Mutational analysis of a nanobody against a JAB domain-containing protein

The target was a JAB domain-containing protein from a Candidatus Lokiarchaeota archaeon, or possibly one domain of it: MEVFLILKFEKDIILFLPNSILKQMEDCVESAYPNEACGLAFGKREQINNPKEKNDFLYYFNIERFNCIDSDKKSPIAFLIENVEKLNQIYHEAHQKFNMKLVSIFHSHPSGNYPSGVDRENMERLQNSGLKLFQFIIWTIMDAENKDVKGFIFLNNEINQVEVKIKNSK

The starting binder was a nanobody (VHH): QVQLQESGGGLVQPGGSLRLSCAASGSDSKPFAMGWYRQPPGKQREWVATIVGEEDIIYADSVKGRFAISRDNAKNTVYLQMNDLKPEDTAVYYCNAQLGGRQSWGQGTQVTVSS

Predicted structure:
């Protein structure tokens, strides 16, 4: 029984992660190890009719681009969150050049892929920043040991797990 | 859980305007997605507009350019501004919220567009 790991699941959201992007995430993690890796994933959101229920929608978050953030910082996620104006600038550049939105903030743990207490604090800080563009991002966390990836969204002061589907890019 | 209360419906002439409001309350008063549906007389409920978060807005083709959805976080309220109303816009309008794989619906507000 996993009482300590029971999280709500947001079933209407699915994150699609191409194999090529997953490889870039793995490379980012290996380059940063033993430190945590950090990166930003960009793409598009789509409203899709739910084939199983009339007048119901699914929301696809499609990753199309990944930038590994090169950092000598111990906690690059905390640094990025503390510099929300820089994050906002990176978002606007991606939108202007590629017509893409920030879909996910990525980081790794040395082991495990569930949010830590520090991760929760960072999610709360970004939510409370007042920057609307960052209210609906997926936090992707990779376990640096086995490279497994999980996805989470912070809603109503709660962490919710979302489905991550790996899709073939070739 | 989220509780939804619509208001702002009424009788209006063709070409007129109305603004619908949907107040969200309860422990989950800030759902991932909120939207408007409508049920015309004798027809099935149909989707009108969705706002995901505060910025991602999608409209049904039949209302695009005439209706505007918006969200006020301070009031936990979603609005539907309806302009250039037509008789075919006559319906009961329902507010909808999606959170945690569940949908919540308001009671509905009647909009009647008649000469």
């Amino acid at each position: 029984m996993e009482v300590f790991l029971i999280l709500k699941f947001e079933k209407d959201i699915i994150l699609f992660l191409p194999n090529s992007i997953l490889k870039q995430m793995e490379d980012c993690v290996e380059s940063a190890y033993p430190n945590e890796a950090c990166g930003l994933a960009f793409g598009k959101r789509e409203q899709i009719n739910n084939p199983k229920e009339k007048n119901d929608f699914l929301y696809y978050f499609n990753i199309e681009r990944f930038n590994c953030i090169d950092s000598d910082k111990k906690s690059p996620i905390a640094f990025l969150i503390e510099n929300v104006e820089k994050l906002n600038q990176i978002y606007h550049e991606a939108h202007q050049k590629f017509n893409m939105k920030l879909v996910s903030i990525f980081h790794s743990h040395p082991s495990g892929n569930y949010p830590s207490g520090v991760d929760r604090e960072n999610m709360e800080r970004l939510q409370n920043s007042g920057l609307k563009l960052f209210q609906f991002i997926i936090w992707t966390i990779m376990d640096a040991e086995n490279k497994d990836v999980k996805g989470f969204i912070f809603l109503n002061n709660e962490i919710n797990q979302v489905e991550v589907k790996i899709k073939n890019s070739k | 859980q989220v509780q939804l209360q619509e208001s702002g419906g009424g009788l209006v002439q063709p070409g007129g305007s109305l603004r619908l409001s949907c107040a969200a309350s309860g422990s989950d008063s800030k759902p991932f997605a909120m939207g408007w549906y409508r049920q015309p007389p004798g027809k099935q409920r149909e989707w009108v507009a969705t706002i995901v978060g505060e910025e991602d807005i999608i409209y049904a083709d039949s209302v695009k350019g005439r209706f505007a959805i918006s969200r006020d976080n301070a009031k936990n309220t979603v609005y539907l501004q309806m302009n250039d109303l037509k008789p075919e816009d006559t319906a009961v309008y329902y507010c909808n919220a999606q959170l945690g794989g569940r949908q919540s619906w308001g009671q509905g507000t009647q909009v009647t567009v008649s000469s």

Numbering runs sequentially along each chain, without an antibody scheme, and residues are the binder's unless marked as the target's. All structures were computed, and outcomes reflect predictions about the interface, not measurements of affinity.

The site combined hydrophobic target residues (I13, F57 and Y59 in strands, F136 in a loop) with basic ones (R45, K101, K132) and acidic ones (D12, D56). In the starting model, CDR1 lay against the hydrophobic surface, CDR2 formed salt bridges with the basic residues, and CDR3 hydrogen-bonded to the acidic ones. Each round mutated the current lead, meaning the best design so far.

(1) G101K had a negative predicted effect. G101 in CDR3 had only grazed target E10, K11 and D12, and the variant could not be placed reliably. The loop may have needed glycine's small size or flexibility.

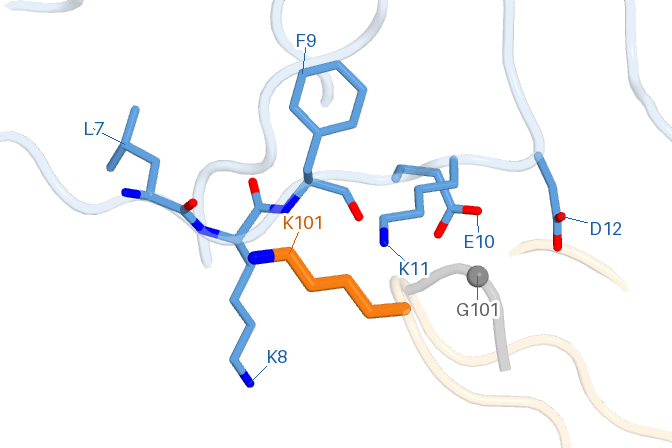
G101K overlaid on the earlier pose near target E10, K11 and D12, with the old residue gray, the new orange and the target blue. Each close-up shows one of several predicted models, with close polar atoms joined by dashes; the text follows the consensus of the predictions, so the two can differ.

(2) For S29L/Q103R, the predicted effect was negative. S29 had brushed target N156, while Q103 had packed against and hydrogen-bonded to target D56. Arginine might seem suited to an aspartate, but no dependable pose emerged to explain the result.

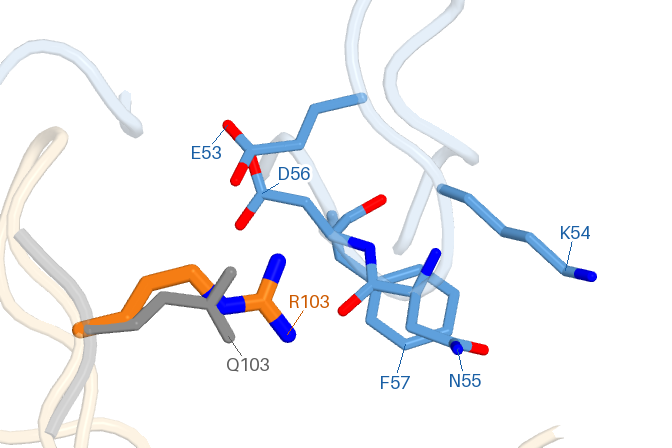
Q103R superimposed on the earlier pose beside target N55, D56 and F57.

(3) S27N/Q98E was predicted to have a negative effect. S27 had little contact, whereas Q98 had hydrogen-bonded to target D12, D56, Y59 and the F57 backbone. A carboxylate among those aspartates could have been repelled, although the variant's placement was uncertain.

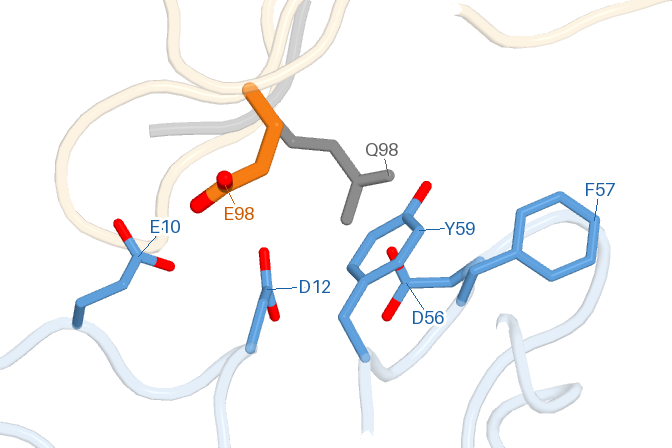
Q98E on the earlier pose among target D12, D56, F57 and Y59.

(4) D28N/G101H gave a negative prediction. Neither original residue had made much contact, and no convincing pose was found. As in round 1, enlarging G101 may have disturbed CDR3, but D28N could also have been responsible.

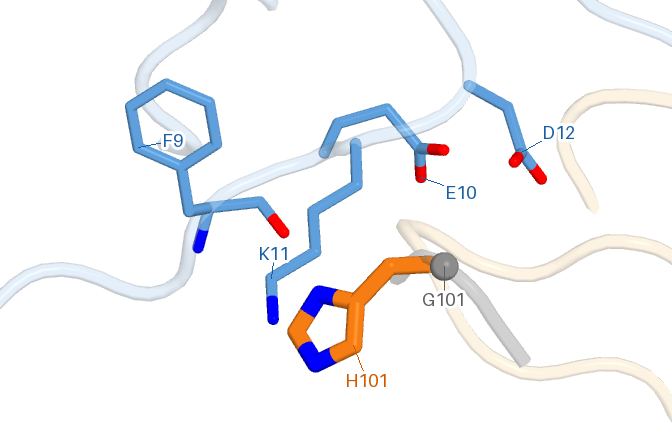
G101H overlaid on the earlier pose beside target F9 to D12.

(5) I58W had a large positive predicted effect and became the current lead. Isoleucine in CDR2 had rested against target Q47 alone, whereas tryptophan spread across target E46, Q47 and Y59. Its broad ring probably covered these strands more completely. Elsewhere, hydrogen bonds formed from N73 to target Q135 and from the G101 backbone to target D12, while Q98 lost its bond to target Y59.

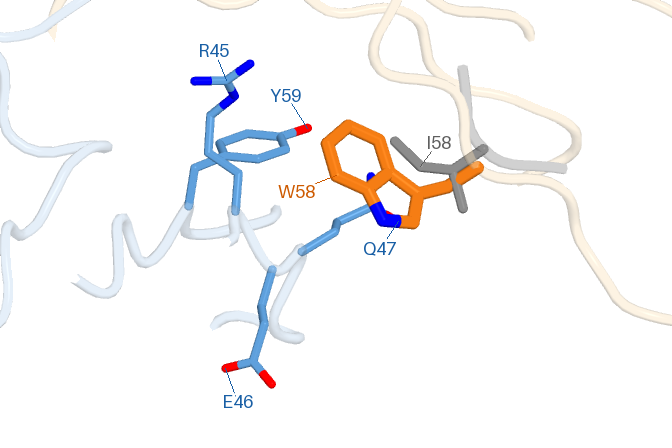
I58W with target R45, E46, Q47 and Y59.

(6) The predicted effect of F32V/G53D was strongly negative. F32 had nestled against target I13, Y59, F61, F136 and I153, and G53 had skimmed target F136. The variant had no reliable pose. Valine may have been too short for this hydrophobic patch, or aspartate poorly tolerated beside it.

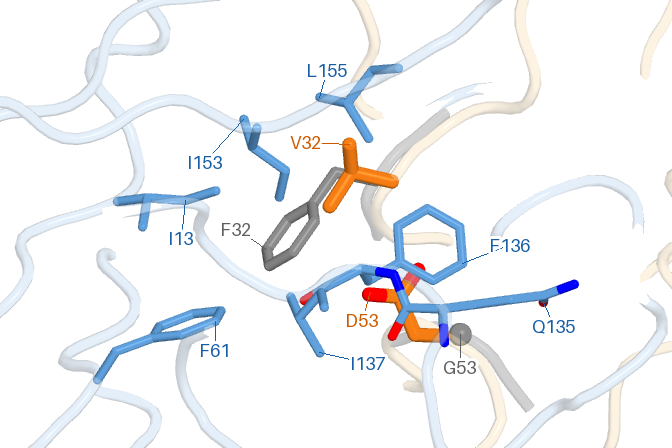
F32V/G53D on the earlier pose near target I13, F61, F136 and I153.

(7) K30Y was about neutral in prediction and was not kept. Tyrosine preserved the backbone hydrogen bond to target N156, bonded to target Q135 and packed against target Q135 and F136. The added contacts brought no evident advantage.

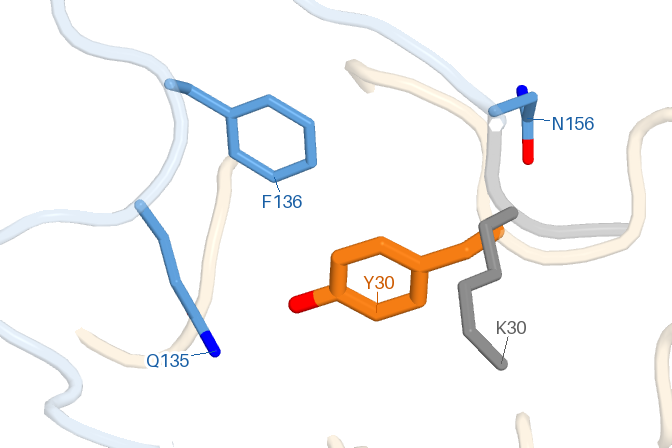
K30Y with target Q135, F136 and N156.

(8) With D28G/L99D, the prediction was negative. Position 28 lost its slight contact with target N156. L99 had lain at the edge of target E10, D12, L155 and N156, but the binder now adopted a different pose, with D99 just reaching target H92. Added charge near the acidic residues may have disfavored the original arrangement.

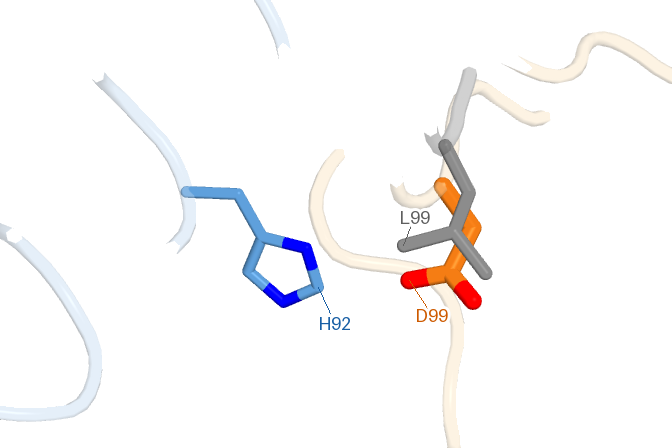
L99D near target H92, with the old binder superimposed on the new pose.

(9) G35L/G100T produced a positive predicted effect, and both mutations were carried forward. Leucine packed against target F57, where glycine had made no steady contact, plausibly filling a hydrophobic gap. Position 100 gave up its backbone hydrogen bond to target E10 and only brushed target E10 and N160. Among other changes, W58 extended its packing to target R45, and N73 lost its bond to target Q135.

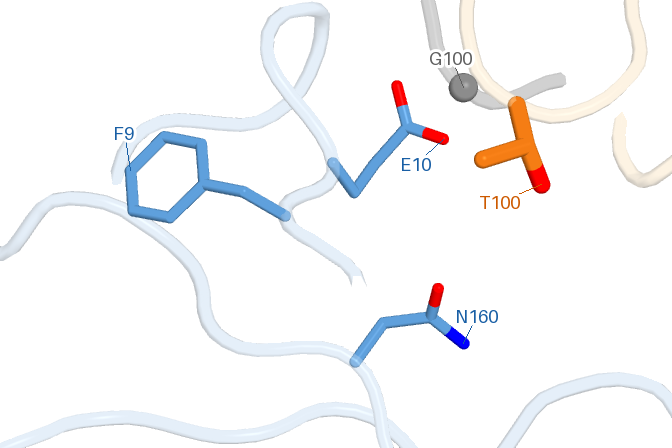
G100T with target F9, E10 and N160.

(10) A negative effect was predicted for E54Y/W58Y. Y54 lay against target K132 and Q135 but lacked glutamate's salt bridge to that lysine. Y58 hydrogen-bonded to the target R45 backbone, yet no longer packed against target R45 or Y59. Either loss could have mattered, as could the disappearance of the bond from Q103 to target D56.

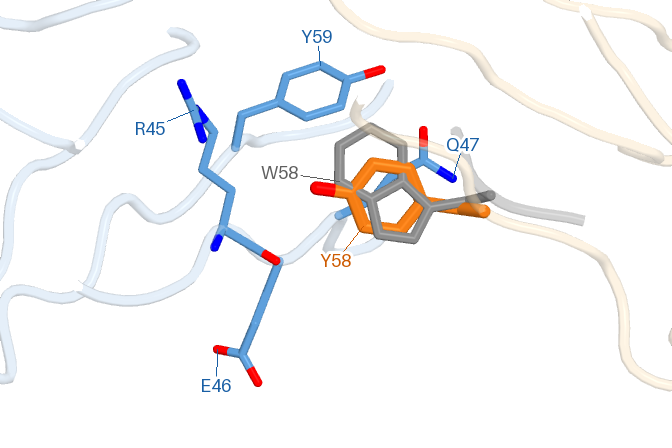
W58Y beside target R45, E46, Q47 and Y59.

(11) E55D left the prediction essentially unchanged, so the current lead stood. Aspartate retained the backbone hydrogen bond to target K101 and added a salt bridge to it. W58 meanwhile lost its packing against target R45, perhaps offsetting the gain.

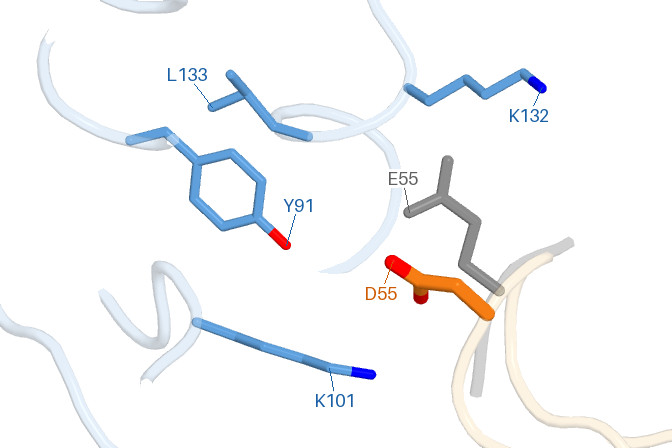
E55D with target Y91, K101, K132 and L133.

(12) L35F/T50I had a large negative predicted effect. F35 lost leucine's packing against target F57 and scarcely reached target Y59. I50 still met target Y59 but lost threonine's hydrogen bond and packing with target Q47. The pose shifted, and Y37 ceased to pack against target N55. Excess bulk at 35, the missing hydroxyl at 50, or both may have displaced the binder.

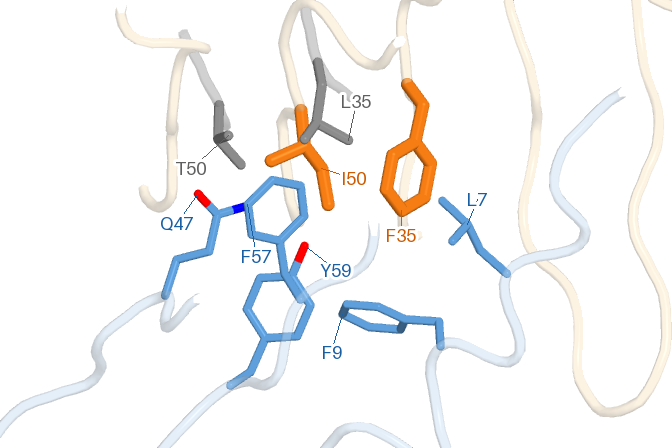
L35F/T50I with target Q47, F57 and Y59.

(13) For K30S/F32M, the predicted effect was positive, and the variant became the current lead. The local contacts did not explain this: S30 lost the backbone bond to target N156, and M32 kept phenylalanine's packing against target L155 but not target Y59 or F136. The benefit may have been indirect, since E54 gained packing and hydrogen bonds with target Q135.

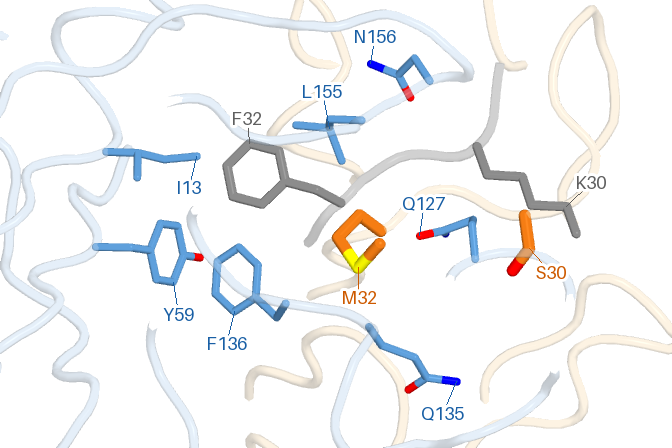
K30S/F32M with target Y59, Q135, F136, L155 and N156.

(14) The reversion L35G was negative in prediction. Packing against target F57 disappeared, and a hydrogen bond gained between Q98 and target D56 evidently did not compensate. This mutation isolated the value of L35, which round 9 had left ambiguous.

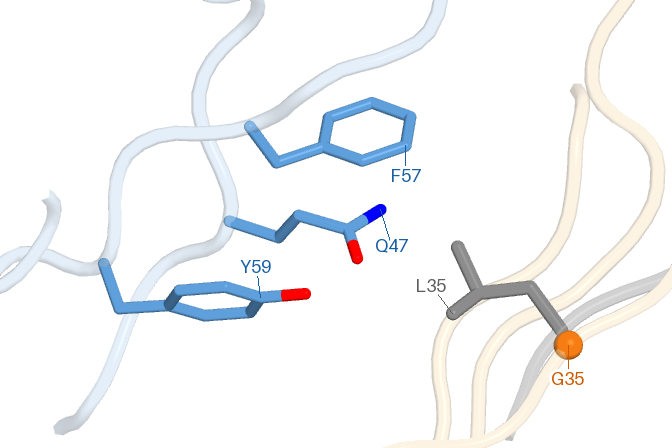
L35G with target Q47, F57 and Y59.

(15) T50S/L99I yielded a negative predicted effect. Serine kept the hydrogen bond to target Q47 but lost the packing. In the current lead, L99 lay against target F9, I13, Y59 and F136, with a backbone bond to target N156; isoleucine merely grazed that asparagine. Both threonine's methyl group and leucine's shape may therefore have contributed to the fit.

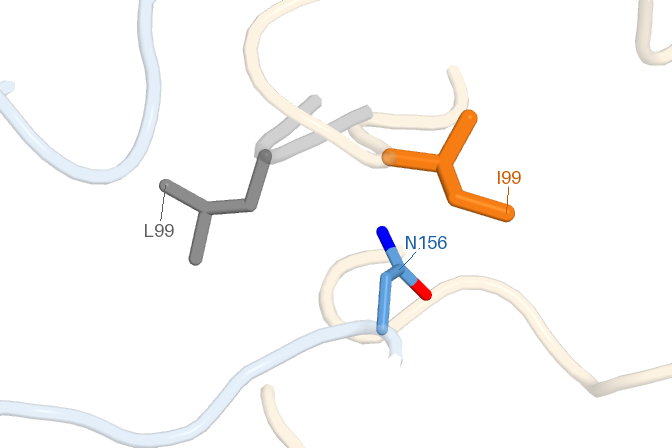
L99I near target N156, with the old binder overlaid on the new pose.

(16) The prediction for E54D/W58Y was negative. D54 preserved the bonds to target Q135 but lost the salt bridge to target K132, presumably through shorter reach. Y58 again exchanged packing against target R45 and Y59 for a backbone hydrogen bond, while E55 and L99 lost their backbone bonds to target K101 and N156, respectively. Because W58Y was never tried alone, its share remained uncertain.

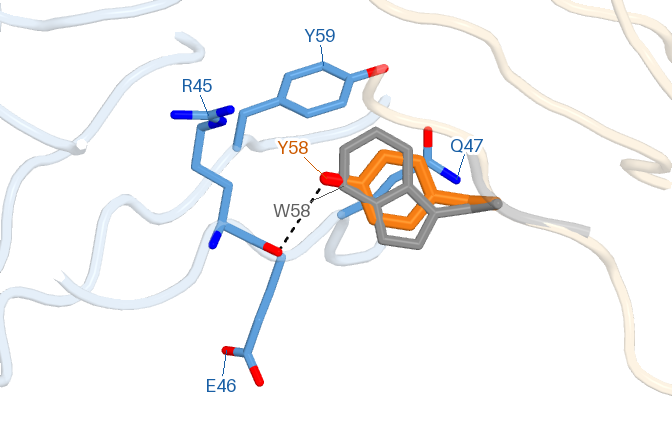
W58Y among target R45, E46, Q47 and Y59.

The best design overall came from round 13 and carried K30S/F32M/G35L/I58W/G100T. Relative to the start, the predicted effect was strongly positive, and the interface was modelled with confidence.

Its sequence was: QVQLQESGGGLVQPGGSLRLSCAASGSDSSPMAMLWYRQPPGKQREWVATIVGEEDIWYADSVKGRFAISRDNAKNTVYLQMNDLKPEDTAVYYCNAQLTGRQSWGQGTQVTVSS

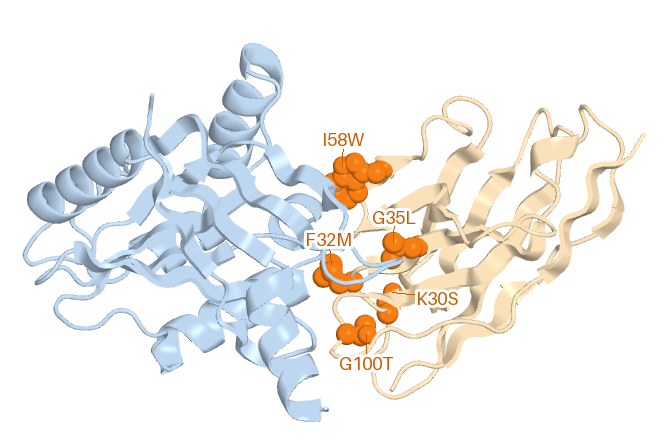
The final complex, with the target pale blue, the binder pale orange and the mutated side chains as orange spheres.

Taken together, the predictions favored well-fitted hydrophobic side chains over the target's strands. The clearest cases were tryptophan at 58, covering target R45 to Q47 and Y59, and leucine at 35, against target F57. Paired mutations gave less direct support to leucine at 99 in the hydrophobic patch, threonine at 50 beside target Q47, and glutamate at 54 reaching target K132. Methionine was accommodated at 32. Around these, D56 formed salt bridges with target R45 and K101, and framework Y37 and W47 met target N55 and F57, although these binder positions were never varied.

The predictions disfavored lysine at 101 and glycine at 35. With the caution due to paired mutations, they also argued against acidic residues at 98 or 99, phenylalanine at 35 with isoleucine at 50, and valine at 32 with aspartate at 53. Extra contacts at 30 or 55 offered no clear predicted benefit.